# Designing a nanobody against an Actinomycetes methyltransferase

The target, a methyltransferase from Actinomycetes: MPVGIWIPMALPALRIVTPLLRPGALVVCDNVVSGRRQYADYLAHVRDPAGPFTSVTLPGHGGLEVSRKN

The starting nanobody (both chains are numbered sequentially): QVQLVESGGGLVQAGDSLRVSCAGSGFTFSSYVMGWFRQAPGKEREFVASILNPTNTYYADSVRGRFTISRDNAESMMYLQMNSLKPEDTAVYYCAALAVRIRGDLVSLHEDYWGQGTQVTVSS

Here is the predicted structure of the unmutated complex.
């Protein structure tokens, strides 16, 4: 088993699929609160005001990040 | 049940090439974004490469131009061709999979799945 902090597949996957998204498309990712250390780069990406998304975290599912493609 | 099994690791010399493979089972392979991560002794696991299809790939800066990720959905296999290997590429290489559900304008990123790793050692 790997040791230390690992980076989830979520951000690499999001980077690949982002060019395929129409404006208004929604991306959902769970566990962003319970896994906040592992998802730090993902969250920084979707919350970047200059970036391609507008994003909010909802309760439940260990934190549900909902990101709308601009 | 999702299972990922890496193979093809070994000991090579700096400058050599090596191909590692990942066999997937228990899921519809084409519905997953696949990726490679690696972990060197005493270091954190780091991203190497990811692939949705041959025209949608992404690479860490440290491997871009030297490594090529590919997949064969018919055989449920993913590959990492590693060229111009350096001692700093020494690590356990892990296969990873993430289900990406696209339903119209909704994309869901589900739980990661991981293999057990294969050791790549590059001696100088």
């Amino acid at each position: 088993m790997p040791v230390g902090i690992w980076i989830p597949m979520a951000l690499p996957a999001l980077r690949i699929v982002t060019p395929l998204l129409r404006p208004g498309a929604l991306v959902v990712c769970d566990n962003v609160v319970s896994g906040r250390r592992q998802y730090a780069d993902y969250l920084a990406h979707v919350r970047d005001p200059a970036g391609p998304f507008t994003s909010v975290t909802l309760p439940g599912h260990g934190g549900l990040e909902v990101s709308r493609k601009n | 049940q999702v299972q990922l099994v890496e193979s093809g690791g070994g000991l090579v010399q700096a400058g050599d090439s090596l191909r590692v493979s990942c066999a997937g089972s228990g899921f519809t392979f084409s519905s997953y974004v696949m990726g490679w991560f690696r972990q060197a002794p005493g270091k954190e696991r780091e991203f190497v490469a990811s692939i949705l299809n041959p025209t949608n790939t992404y690479y860490a800066d440290s491997v871009r131009g030297r490594f090529t990720i590919s997949r064969d959905n018919a055989e449920s296999m993913m590959y990492l061709q590693m060229n111009s290997l350096k001692p700093e590429d020494t690590a356990v290489y892990y296969c990873a999979a993430l289900a990406v559900r696209i339903r119209g304008d909704l994309v869901s990123l589900h739980e990661d799945y991981w293999g057990q790793g294969t050791q790549v050692t590059v001696s100088s």

All structures and binding effects here are model predictions, and experiments might show something different.

## The surface around target M9 and I16

Problem: How does V33I+D105Y+D112N, in CDR1 and CDR3, change the starting design?

Solution: It is predicted to impair binding greatly, and the model cannot place the nanobody reliably. Originally, V33 rests on target M9 and A13, D105 forms a salt bridge with target R22, and D112 hydrogen-bonds to the target's M9 backbone. Losing either negative charge could matter, but the mutations cannot be separated.

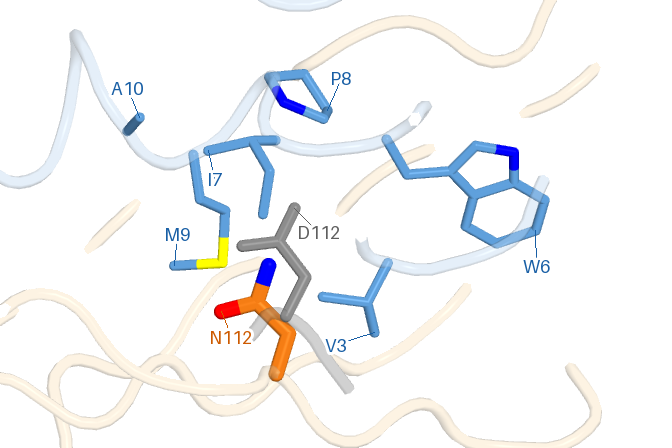
D112N near target P8, M9 and A10, with the old side chain gray, the new one orange and the target blue. These views use one predicted model apiece and draw its polar contacts as dashes; some don't hold up in repeat predictions, and the text doesn't count them.

Problem: What about G35D+Y58K+L98D, one mutation in each CDR?

Solution: This design is expected to be a much weaker binder, with no dependable pose. Binder G35 grazes target M9, L98 packs against it, and Y58 lies on target R15. Acids beside a greasy methionine and a lysine beside an arginine are all plausible liabilities.

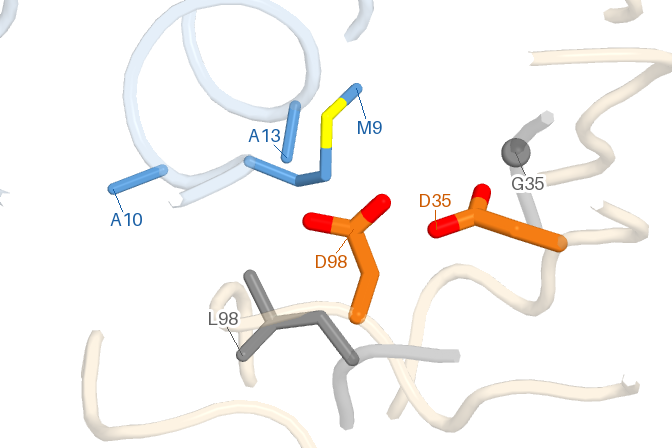
L98D and G35D near target M9, A10 and A13.

Problem: What does G35N in CDR1 do alone?

Solution: It is far inferior by the score and gives no convincing complex. Glycine has no side chain, so its light contact with target M9 may mean there is little room for one, particularly a polar one.

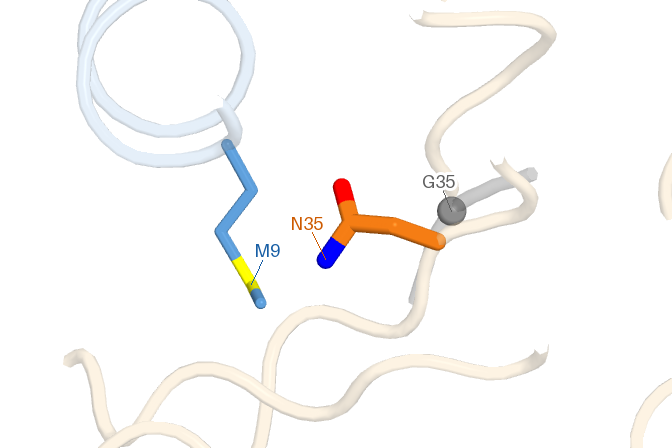
G35N beside target M9.

Problem: How does L52D+T57I+V107G, in CDR2 and CDR3, fare?

Solution: It is expected to hurt badly, leaving the pose uncertain. Binder L52 covers target I16, which T57 only brushes. V107 packs on target V27 and pairs its backbone with target L26 and V28. Aspartate suits a hydrophobic patch poorly, and flexible glycine could loosen the strand pairing.

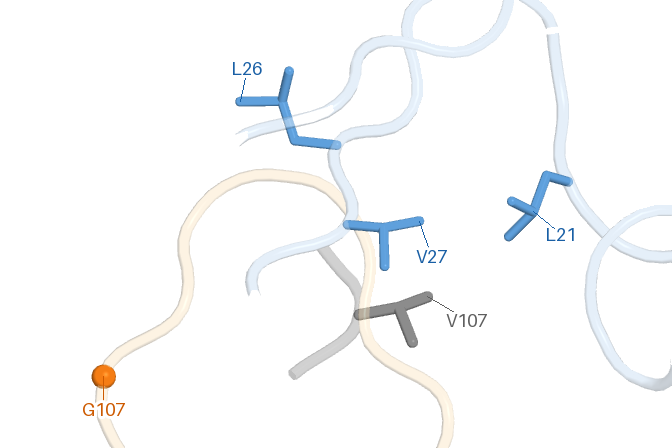
V107G near target L21, L26 and V27, with the variant laid onto the earlier pose.

Problem: What happens with D112W in CDR3?

Solution: Binding is predicted to be severely impaired, and no reliable pose emerges. D112 sits against target P8 and M9 and hydrogen-bonds to the M9 backbone. Tryptophan is much bulkier and cannot accept a hydrogen bond as a carboxylate does, which probably explains the loss.

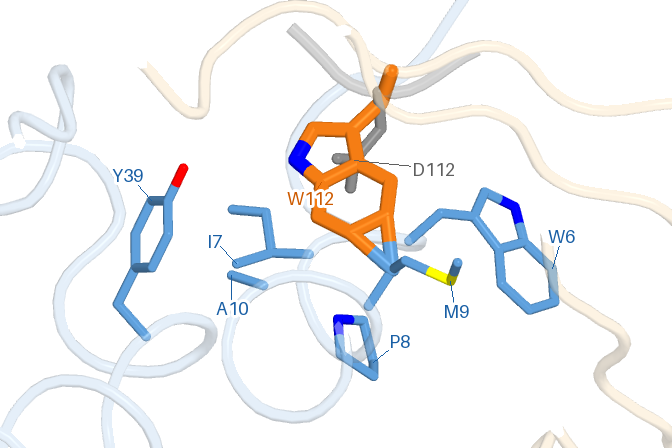
D112W near target P8, M9 and A10.

Problem: And G35M+S50Y+Y58Q, across CDR1 and CDR2?

Solution: The design is far inferior by the score, with no trustworthy placement. Small binder residues G35 and S50 skim target M9 and the P12/I16 surface, respectively, so enlarging them may cause crowding. Y58Q also takes the aromatic ring off target R15.

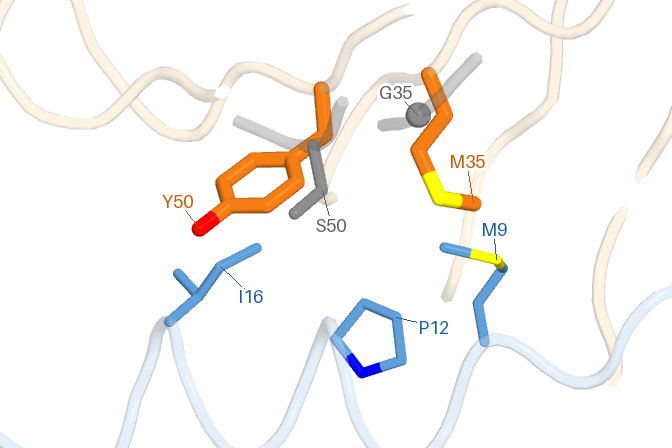
G35M and S50Y near target M9, P12 and I16.

Problem: What does L98M in CDR3 do?

Solution: It is predicted to improve binding, and this design replaces the start as the incumbent. Leucine packs on target M9, whereas methionine reaches A10 as well. Its unbranched, flexible chain likely follows the helix surface better while staying hydrophobic.

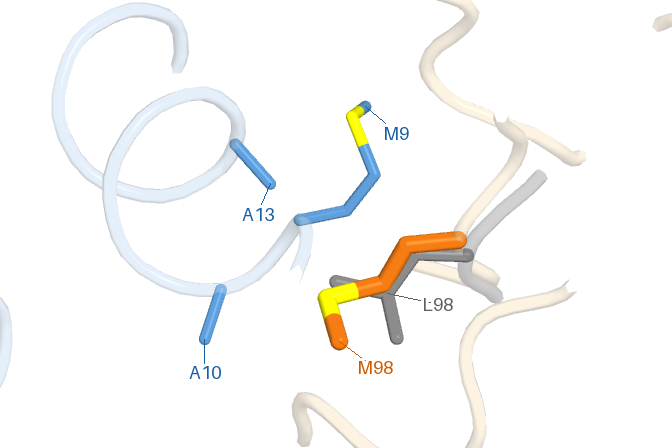
L98M near target M9, A10 and A13.

Problem: How does S50T+N56S+H110K, in CDR2 and CDR3, compare with the incumbent?

Solution: It is expected to be a stronger binder, and all three mutations carry forward. Binder T50 now packs on target P12 and I16, and S56 and V33 settle against I16, although A96 eases off target M9. K110 loses histidine's faint contact with target D30 and Y39. Better coverage of I16 may be the reason.

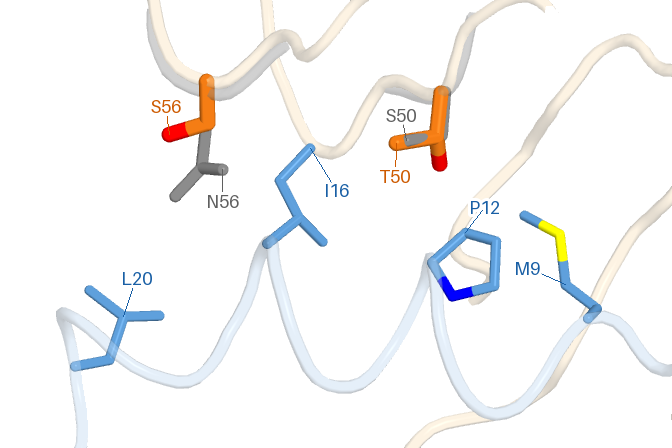
S50T and N56S near target P12, I16 and L20.

## CDR3 along the target strand and I7 loop

Problem: What is the effect of L106V in CDR3?

Solution: The design is about level by the score, so the incumbent stays. Leucine packs on target L26 and V28, which the shorter valine hardly reaches. That side-chain packing seems to contribute little.

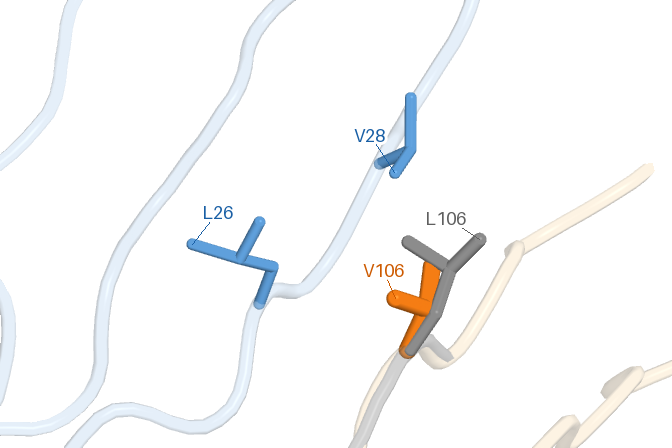
L106V beside target L26 and V28.

Problem: What about A96R, at the base of CDR3?

Solution: It is predicted to leave binding roughly unchanged and is not kept. Alanine grazes target M9, while arginine packs on it and hydrogen-bonds to the target's I7 backbone. Binder K110 also gains a salt bridge with target D30. However, framework F37 and W114 lose target M9 and P8, respectively, perhaps cancelling the gains.

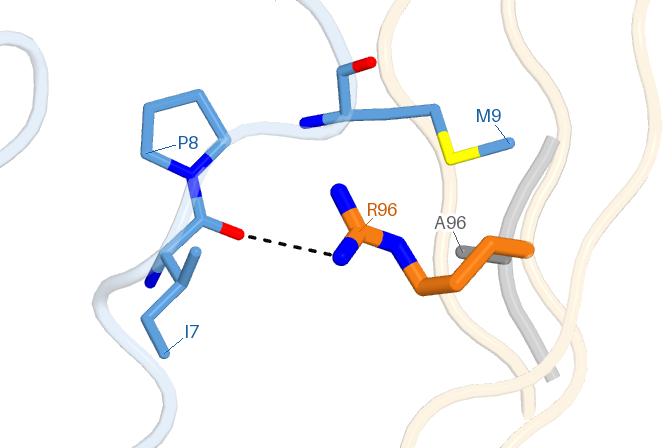
A96R near target I7, P8 and M9.

Problem: How does CDR3 respond to D105M+L106W+L109Y?

Solution: The combination is expected to hurt greatly. Binder M105 keeps its backbone bond to target L26 but loses the R22 salt bridge, while W106 still covers target L26 and V28. Y109 retains target V27 and Y42 but loses A10 and the backbone bond to V28. The missing polar links are likely culprits.

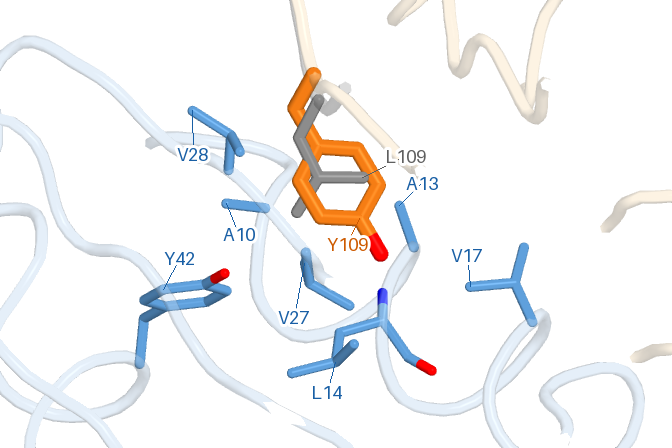
L109Y among target A10, V27, V28 and Y42.

Problem: What does F29G+T50S+A96R, spanning the three CDRs, do?

Solution: It is superior by the score and becomes the incumbent. R96 again engages target M9 and the I7 backbone. S50 keeps target I16 but releases P12, and binder Y58 gains I16 as S56 leaves it. Binder position 29 makes no lasting contact either way. Since A96R alone is neutral, its partners seem to matter, though the contacts do not show how.

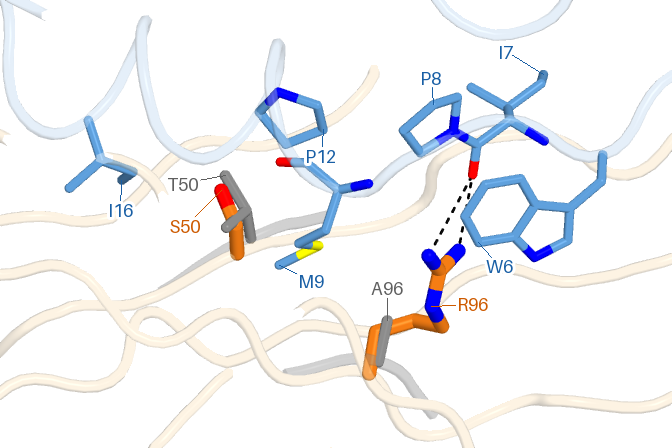
T50S and A96R near target I7, M9, P12 and I16.

Problem: How does D105G+S108R+L109N in CDR3 fare?

Solution: A much weaker binder is expected, and the pose is unresolved. Glycine cannot keep the salt bridge to target R22, and polar asparagine replaces a leucine nestled among target A10, V27 and Y42. Arginine also adds bulk where S108 skims target V28. Any of these could contribute.

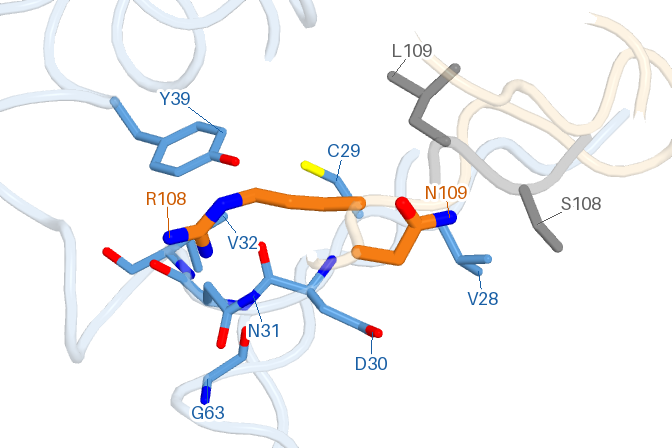
L109N and S108R near target V28, C29 and D30, with the variant laid onto the earlier pose.

Problem: What about A97K+L106I+L109F, also in CDR3?

Solution: It is predicted to impair binding sharply. F109 keeps leucine's contacts and adds target A13 and L14, but I106 withdraws from target L26 and V28, and binder V107 loses target V27. The larger ring may displace the neighboring strand. K97, like alanine, has no steady target contact, though it could disturb the loop.

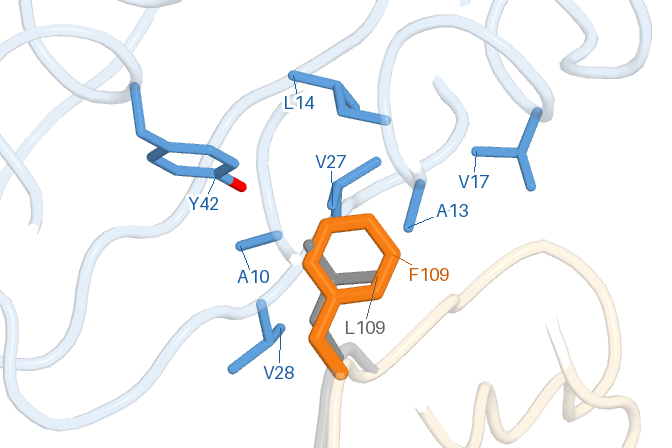
L109F among target A10, A13, L14, V27 and Y42.

Problem: What does D112L in CDR3 do alone?

Solution: It is expected to hurt badly. Leucine loses both the packing and the backbone hydrogen bond at target M9, and binder L109 slips off target A10. New contacts, including binder E111 on target P8, do not compensate. Together with D112W, this suggests the position needs a compact hydrogen-bond acceptor.

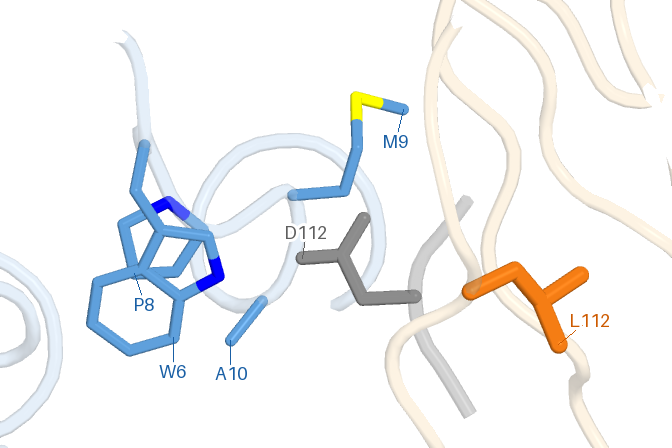
D112L near target P8, M9 and A10.

## The CDRs around the target helix

Problem: What happens when S56N+M98L+K110H restores three starting residues?

Solution: The design is inferior by the score. Binder L98 holds target M9 but loses A10, N56 only brushes target I16 and L20, and position 110 has no stable contact either way. The result fits the earlier benefit of L98M, without isolating it.

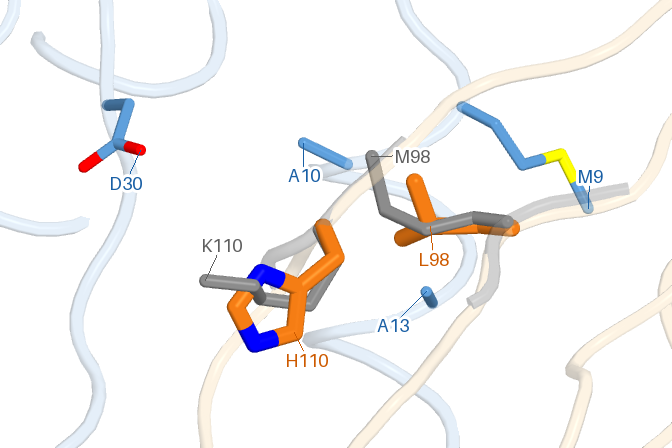
M98L and K110H near target M9, A10 and D30.

Problem: How does M34W+R96M+D105I, in CDR1 and CDR3, compare?

Solution: It is expected to be a far weaker binder. W34 grazes target M9, as methionine does. M96 packs on target P8 and M9 but loses the I7 hydrogen bond. I105 keeps its backbone bond to target L26 while losing R22 and A25. Trading polar links for hydrophobic side chains probably costs more than it returns.

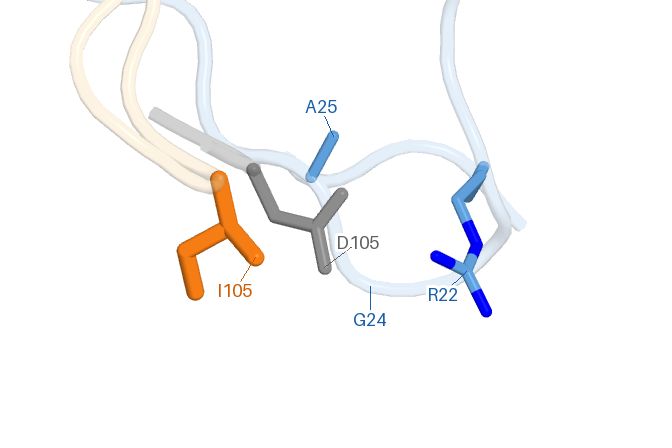
D105I near target R22, G24 and A25.

Problem: What is the effect of G35D+T57S+R96I, across the three CDRs?

Solution: Binding is predicted to be heavily impaired. D35 puts a charge beside nonpolar target M9 and P12, while S57 still just skims target I16. I96 keeps target M9, but both it and binder F37 lose target I7. G35D is a suspect, given the result for G35N.

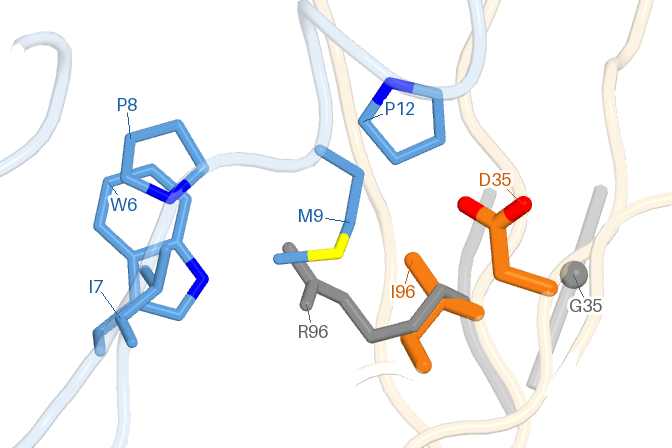
R96I and G35D near target I7, M9 and P12.

Problem: What does V33P+Y58F+L106F, again one per CDR, do?

Solution: It is far inferior by the score, and the pose shifts. Binder position 33 moves from target A13 and I16 to M9, F58 loses target R15 and I16, and F106 keeps only target V28. Framework F37 and F47 leave target P12 for W6. Proline may distort CDR1, but the cause is not isolated.

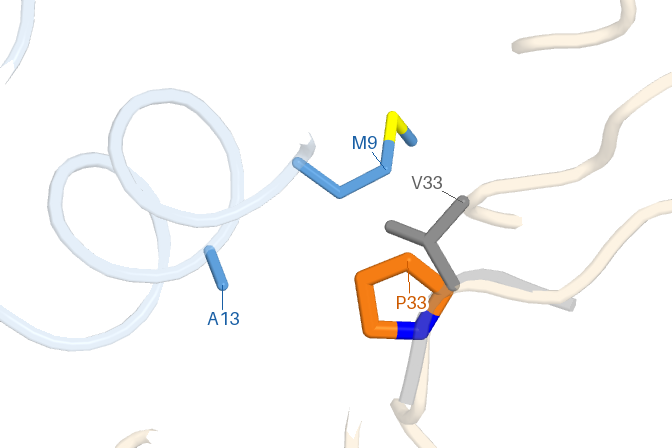
V33P near target M9 and A13, with the old binder laid onto the new pose.

## What this target wants

The best design carries F29G+N56S+A96R+L98M+H110K. It has a confidently modelled interface and is expected to be a much stronger binder than the start.

Its sequence: QVQLVESGGGLVQAGDSLRVSCAGSGFTGSSYVMGWFRQAPGKEREFVASILNPTSTYYADSVRGRFTISRDNAESMMYLQMNSLKPEDTAVYYCRAMAVRIRGDLVSLKEDYWGQGTQVTVSS

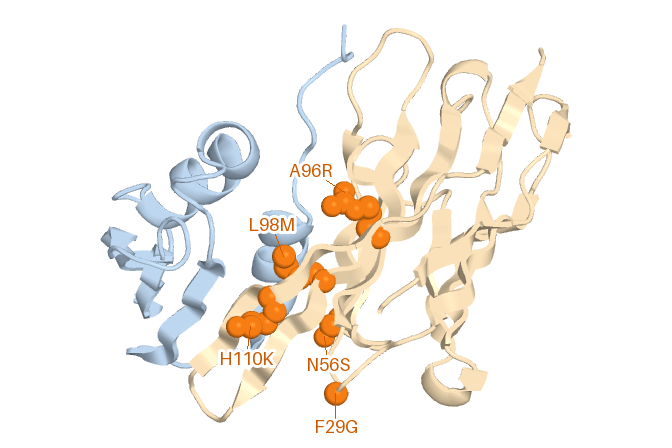
The final complex, with the target pale blue, the binder pale orange and side chains that differ from the start as orange spheres.

The predictions favor a CDR3 that pairs with the target strand at L26 and V28 through binder D105, V107 and L109. They favor aspartate at 105 facing target R22 and leucine at 109 among target A10, V27 and Y42, although these positions only change alongside others. Binder position 106 tolerates valine.

Around target M9, the clearest predicted preferences are binder D112 for its hydrogen bond, flexible hydrophobic M98, and glycine at 35. R96 adds a bond to the target's I7 backbone, but brings no net gain alone. Binder V33, a small residue at 50, L52 and Y58 cover target I16, while framework F37 and F47 cover P12.

The predictions argue against adding a side chain at binder position 35, replacing the acids at 105 and 112, or putting rings or polar groups at 109. Extra packing alone is no guarantee of better predicted binding.